Interviewer: The surface this binder covers is a largely hydrophobic patch, rich in methionine, on an HTH araC/xylS-type domain-containing protein from Bacillota.

The target sequence is MDWMQGMSNAIDFMEAYLLEPIDVDAIARQAGSSTFHFMRMFNMLTGFTVGEYIRNRRLTLAGSELALSDAKVIDVALKYGYETHESFTKAFRQFHGITPSAARKLSAPPKSIGKL

The starting binder, a 91-residue minibinder, is SFDELWKMLTYGVKQGMSEEEKKLIDKFRKELKKAGERFFNSDRSKKELEKFKKEAEEAKNKHIGKVSEKGKKKVDSAIDRMTKLFRTLQN

Structure prediction before any mutation:
């Protein structure tokens, strides 16, 4: 199925540029699709919007970075696209169920959303 | 391949579930995979699509009764999304 390859290309692109501002038009071009059609198909296939997928992946990687490195929470927040420590902590706790500070103590990544 | 499609369609179903719920959902997912694979490899007629829908509902009724309402909604979403996709693949 040709659209399966297009979807795979788009997913690879999203992962490769995960930390860049979300550009759904560029992602859809990787799939060879209009933006509207791509977003409908992605949501139909996965149950997530593109934004939800990217945010969840970023929070997963942020959790791993905090658990496995000495990076400062604010630096991780900025790296993963959050403007403030407060907004990052809120999203992180909502997603992982624990604070960024608590995740640092785990020695292993908290809740994980795998790549597609 | 059908394996890639099935993985995408069920990617999020187990997220946020207890280990007990995950076991029940895995049994449902295995039956759903078999039903979906049968449709995918069939003539993909309207008759075969209705057969898939019936088999999916039977798998849900068999395994998902003790799962939380959140889990039931995710299962329903997966069946609905597979049915919609399969409708686009009909001959």
């Amino acid at each position: 199925m040709d659209w399966m390859q297009g979807m795979s290309n788009a997913i690879d692109f999203m992962e490769a540029y995960l930390l860049e501002p979300i550009d759904v038009d560029a992602i859809a071009r990787q799939a060879g699709s209009s933006t509207f059609h791509f977003m409908r198909m992605f949501n139909m296939l996965t149950g997530f919007t593109v934004g939800e997928y990217i945010r969840n992946r970023r929070l997963t990687l942020a959790g791993s970075e905090l658990a496995l490195s000495d990076a400062k929470v604010i630096d991780v927040a900025l790296k993963y696209g959050y403007e403030t420590h407060e907004s990052f902590t809120k999203a992180f706790r909502q997603f992982h169920g624990i604070t960024p500070s608590a995740a640092r103590k785990l020695s292993a990544p908290p809740k994980s959303i795998g790549k597609l | 391949s059908f394996d890639e499609l099935w993985k995408m369609l069920t990617y999020g179903v187990k997220q946020g579930m207890s280990e007990e719920e995950k076991k029940l959902i895995d049994k449902f997912r295995k039956e759903l995979k078999k039903a979906g694979e049968r449709f995918f490899n069939s003539d993909r007629s309207k008759k075969e699509l209705e057969k898939f829908k019936k088999e999916a509902e039977e798998a849900k009724n068999k395994h998902i009764g003790k799962v939380s309402e959140k889990g039931k909604k995710k299962v329903d979403s997966a069946i609905d999304r597979m049915t919609k996709l399969f409708r686009t693949l009909q001959n």

How do they meet?

Designer: The binder's L5, M8 and L9, in helix 1, cover the target's M4, M7 and L45, while Y11, in the next loop, lies against F48, Y53 and the C-terminal tail. From helix 4, R81 hydrogen-bonds to the target backbone at M44 and L45, and L85 meets W3 and L45. The binder's F40 and L89 rest on M1. All structures and binding effects here are computed estimates that no experiment has tested.

Interviewer: What does the first round, M8V/R81A, do?

Designer: It is computed to be strongly unfavorable. The binder's M8 reaches the target's M4, M7 and L45, and R81 supplies backbone hydrogen bonds. With both shortened, the binder has no reliable modeled position. Either loss could be responsible.

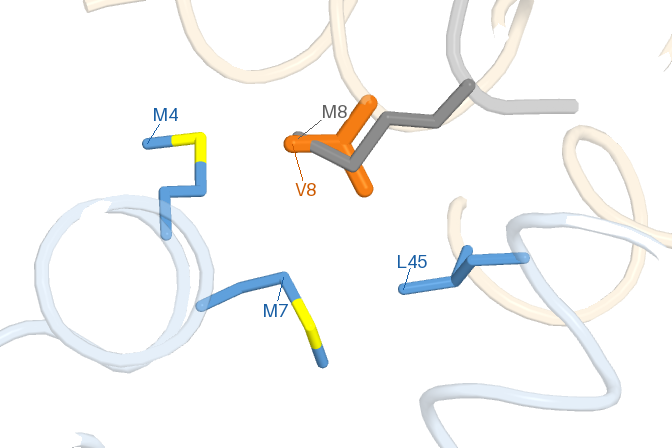
M8V is shown near the target's M4, M7 and L45, with the old side chain gray, the new one orange and target residues blue, as in all close-ups. The close-ups each come from a single predicted structure, whose polar contacts are dashed; the text goes by what most predictions agree on, which may be fewer bonds.

Interviewer: And S1Y/L5I, at the binder's N-terminus?

Designer: Predicted binding is reduced. Y1 only grazes the target's D2, as serine grazes M4, while I5 keeps M4 and adds W3. Those contacts don't explain the decline.

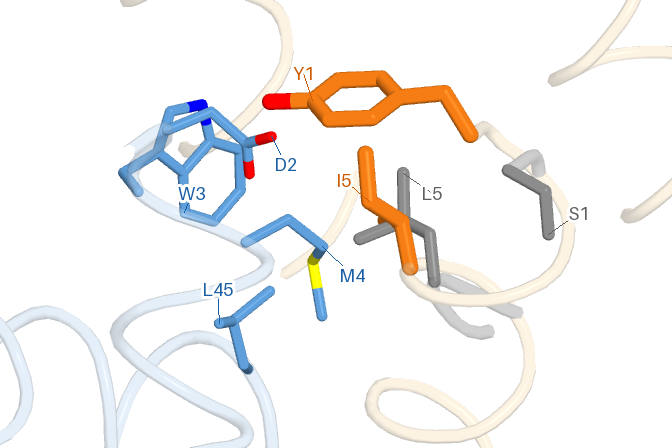
L5I and S1Y are shown with the target's D2, W3, M4 and L45.

Interviewer: What about F40T/R81Y, in helices 2 and 4?

Designer: The pair badly underperforms the start in silico, and its placement is uncertain. Threonine offers the target's M1 less surface than phenylalanine, and tyrosine may be unable to reproduce arginine's backbone hydrogen bonds.

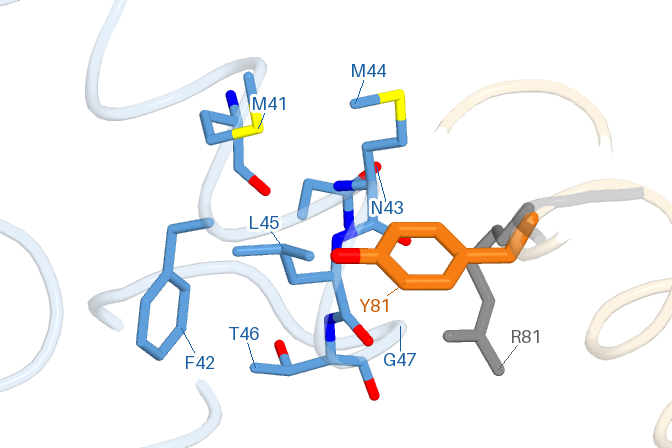
R81Y, laid onto the earlier design's pose, is shown with the target's M41 through G47.

Interviewer: How do the loop replacements Q15H/Q90L fare?

Designer: Predicted binding is improved, so this becomes the working design. Q15 only brushes the target's I113, whereas H15 lies against F95 and I113 and hydrogen-bonds to the F95 backbone. Histidine's flat, polar ring suits both jobs. Position 90 has no lasting target contact either way, making H15 the likelier contributor, though it isn't tested alone.

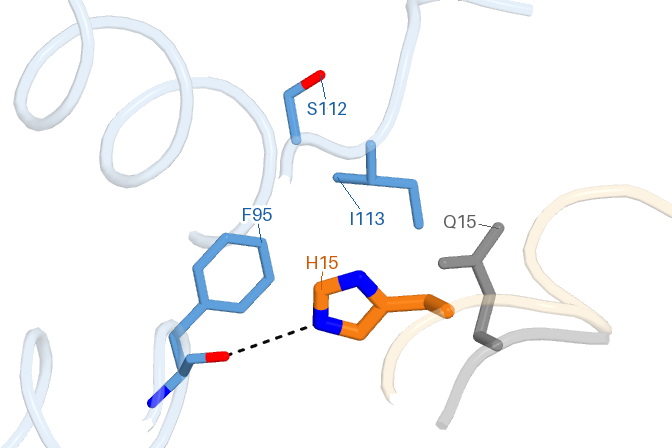
Q15H is shown with the target's F95, S112 and I113.

Interviewer: What happens when that design takes E4K/M8I/Y11S?

Designer: This is expected to hurt greatly, and no dependable arrangement emerges. The binder's E4 hardly meets the target, but M8 contacts M7 and L45, and Y11 spans F48, Y53 and the tail, hydrogen-bonding to G114. The triple replacement leaves the cause open.

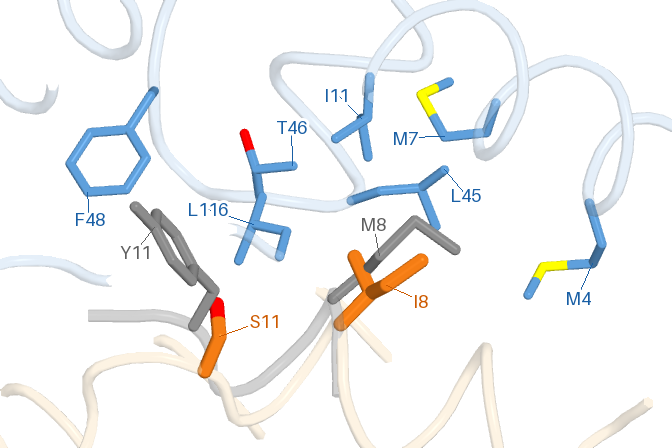
Y11S and M8I are shown near the target's M7, L45, F48 and L116.

Interviewer: And L5F/M8T/M17A?

Designer: Predicted binding falls sharply, again without a trustworthy fit. L5 rests on the target's M4, and M17 just skims K111. Threonine at 8 puts a short, polar group where methionine meets M7 and L45, which looks a poor match, though the bulkier F5 could also interfere.

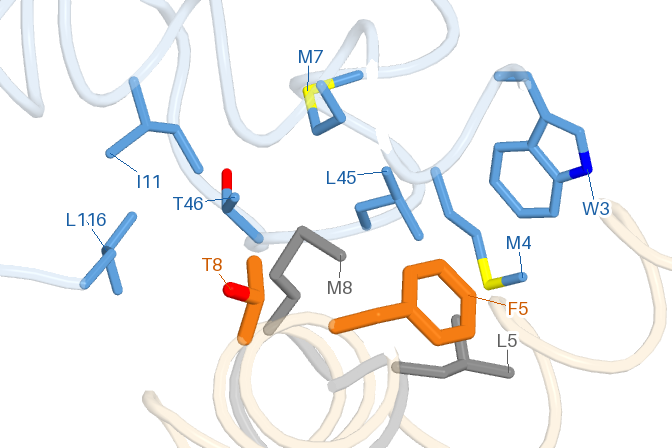
M8T and L5F are shown near the target's W3, M4, M7 and L45.

Interviewer: What does R29L, in helix 2, do by itself?

Designer: It is computed to be favorable and joins the working design. Neither side chain keeps contact with the target, so the interface doesn't explain it. An effect on the binder's own fold is possible.

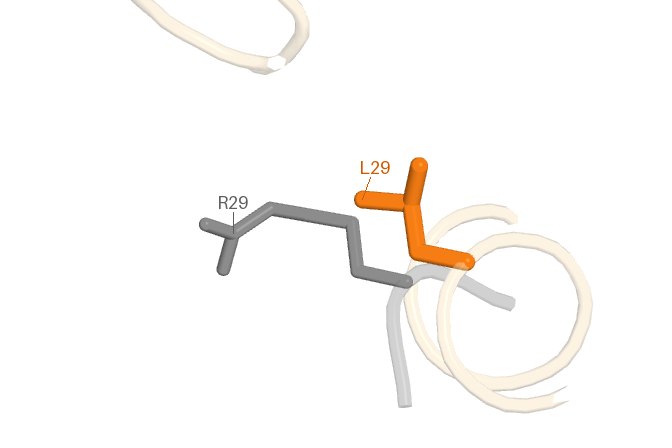
R29L is shown, with no target residue near enough to draw.

Interviewer: How about E4Y, in helix 1?

Designer: Predicted binding is essentially unchanged. Tyrosine keeps glutamate's contact with the target's M4 and adds S8, and the binder's M8 picks up M7. The extra coverage brings no clear gain, so E4 stays.

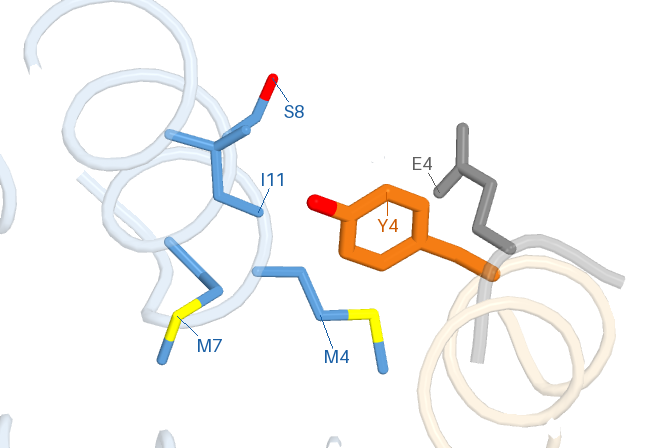
E4Y is shown with the target's M4, M7, S8 and I11.

Interviewer: What comes of M8K/K84L?

Designer: It underperforms the working design in silico. K8 still meets the target's L45 and reaches I11 and L116, and L84 meets M44 as lysine does. However, the binder's L9 loses its backbone hydrogen bond to L45, and L85 loses touch with that residue too. A charge in this greasy patch may disturb the fit around L45.

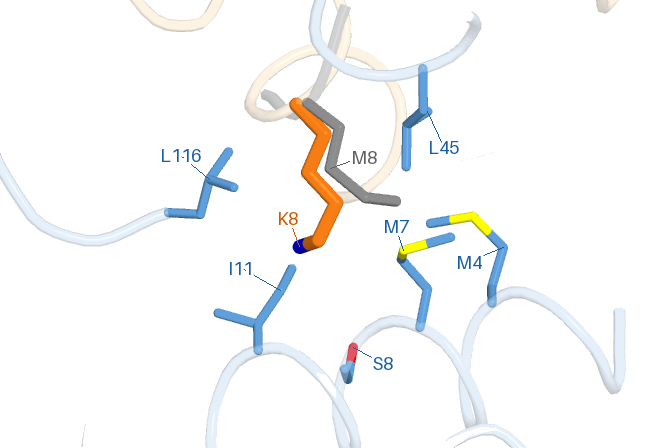
M8K is shown with the target's M7, I11, L45 and L116.

Interviewer: And Y11F/H15I, both in the loop after helix 1?

Designer: That pair is expected to hurt. F11 retains tyrosine's nonpolar contacts but, lacking the hydroxyl, loses the hydrogen bond to the target's G114. I15 touches I113 in place of F95, and cannot hydrogen-bond through its side chain. This round can't separate the two effects.

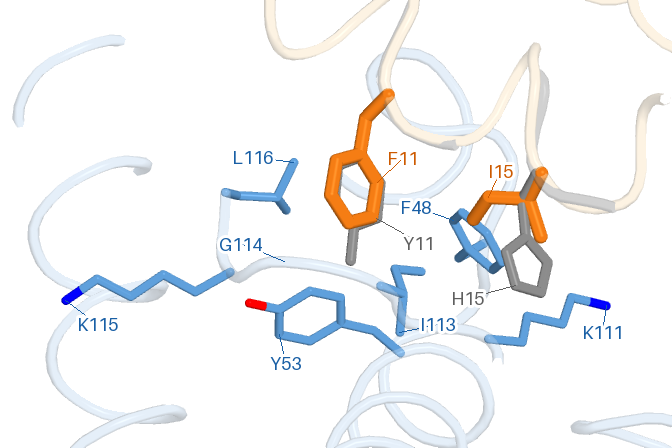
Y11F and H15I are shown with the target's F48, Y53, I113 and G114.

Interviewer: What is the prediction for S1Y/E4V?

Designer: It comes out unfavorable. Y1 now lies against the target's M1 and M4, V4 keeps M4, and the binder's M8 gains M7, but L85 loses L45. Added contact at the edge may come at the expense of the center.

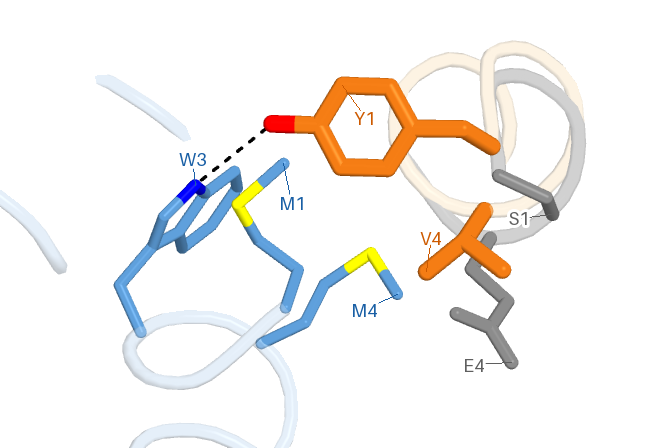
S1Y and E4V are shown with the target's M1, W3 and M4.

Interviewer: How does F40Y/K84E compare?

Designer: It performs about the same in silico and isn't kept. E84 forms a salt bridge with the target's R40 while holding M44, and the binder's M8 gains M7. Meanwhile Y40 only grazes M1, and L85 loses W3 and L45. Gains and losses may cancel.

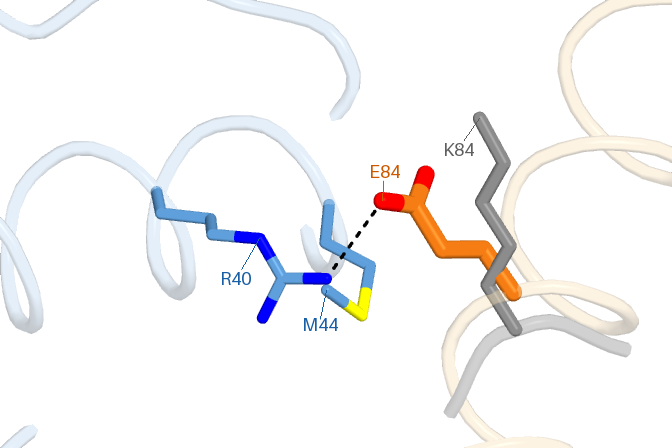
K84E is shown with the target's R40 and M44.

Interviewer: And L85F alone?

Designer: Predicted binding holds level, so leucine stays. The ring keeps the target's W3, M44 and L45 and adds M41, while the binder's M8 again reaches M7. There seems to be room for a larger hydrophobic side chain, but little reward.

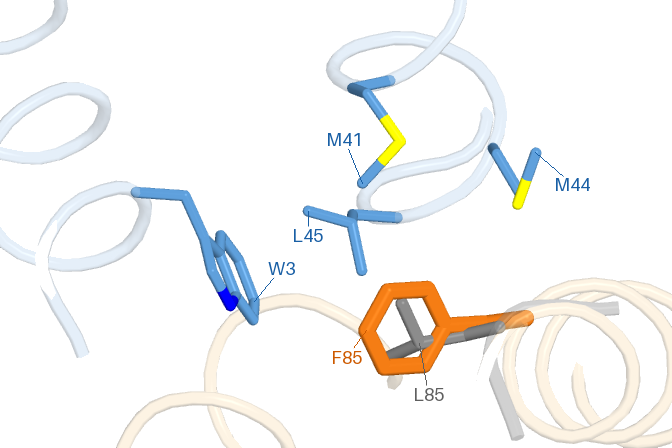
L85F is shown with the target's W3, M41, M44 and L45.

Interviewer: What about E4Y/Y11A/G16N?

Designer: It outperforms the working design in silico and takes its place. A11 gives up tyrosine's broad contacts and hydrogen bond, keeping only the target's L116. But Y4 covers M4, S8 and L116, and N16 hydrogen-bonds to the F95 backbone, where glycine has no steady contact. The binder's K7 now meets L116 and hydrogen-bonds to the K115 backbone, and M8 gains M7.

Perhaps the smaller residue lets the target's tail settle against helix 1. E4Y alone is neutral, but no single replacement can take the credit. Evidently Y11 is dispensable in this setting, so its loss need not explain the earlier declines.

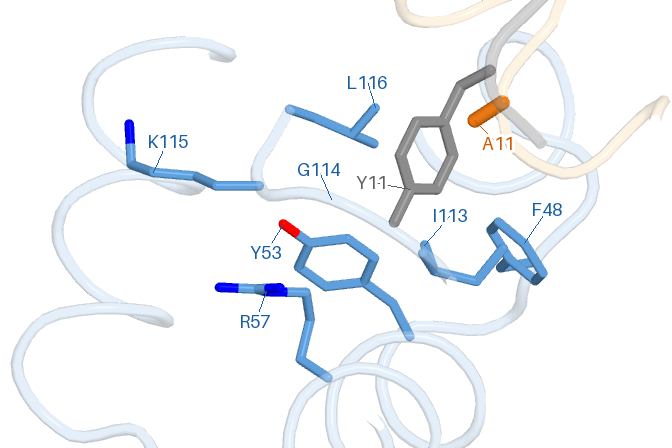
Y11A is shown with the target's F48, Y53 and I113 through L116.

Interviewer: What does H15E/N91Q do to this design?

Designer: It is computed to be highly unfavorable. E15 gains a salt bridge with the target's K111, but gives up histidine's contacts with F95 and I113 and its bond to the F95 backbone. The binder's N16 loses its own bond there as well. Position 91 stays clear of the target.

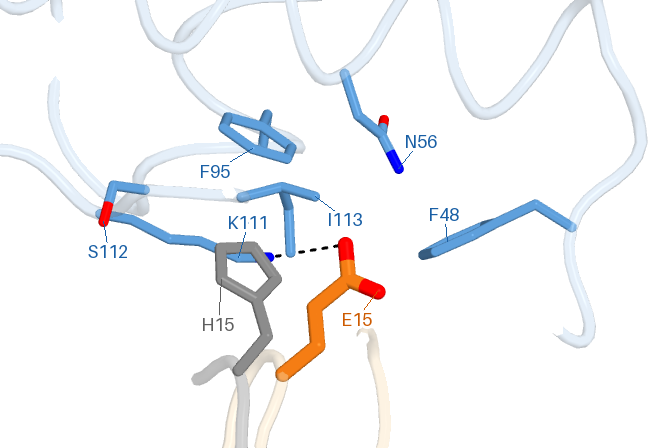
H15E is shown with the target's F95, K111, S112 and I113.

Interviewer: And N91Q on its own?

Designer: Predicted binding is unchanged, and N91 stays. Neither amide engages the target. That points to H15E as the source of the previous drop, suggesting that the salt bridge is a poor trade for the hold on F95.

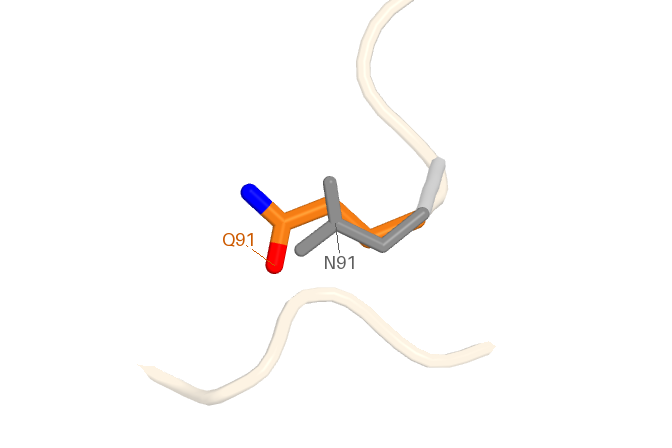
N91Q is shown, with no target residue within drawing range.

Interviewer: Which design is best overall?

Designer: The one carrying E4Y/Y11A/Q15H/G16N/R29L/Q90L. It far outperforms the start in silico, with a confidently modeled interface.

Its sequence is SFDYLWKMLTAGVKHNMSEEEKKLIDKFLKELKKAGERFFNSDRSKKELEKFKKEAEEAKNKHIGKVSEKGKKKVDSAIDRMTKLFRTLLN

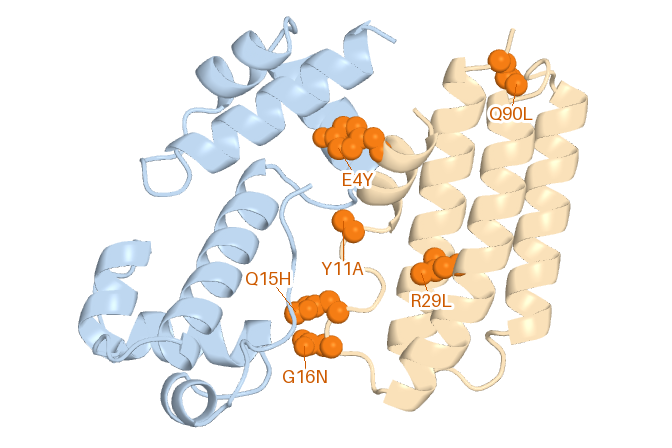
The final complex is shown with the target pale blue, the binder pale orange and side chains that differ from the start as orange spheres.

Interviewer: So what does this target want from a binder?

Designer: The predictions favor hydrophobic coverage, with hydrogen bonds to the target's backbone. Around the target's L45, that means the binder's flexible, nonpolar M8, L9 with its backbone bond, a long hydrogen-bond donor in R81, and leucine or phenylalanine at 85. The binder's F40 and L89 cover M1.

At the target's F95, they favor histidine at binder position 15, with asparagine beside it. Y4 and a small residue at 11 work in that combination, with K7 holding the tail. Leucine at 29 helps for reasons the contacts don't reveal.

They argue against glutamate at 15, and against extra contacts that loosen the fit around L45. Every variant replacing M8 or R81, or carrying S1Y, also lowers predicted binding, though always alongside other replacements, so those warnings are less certain.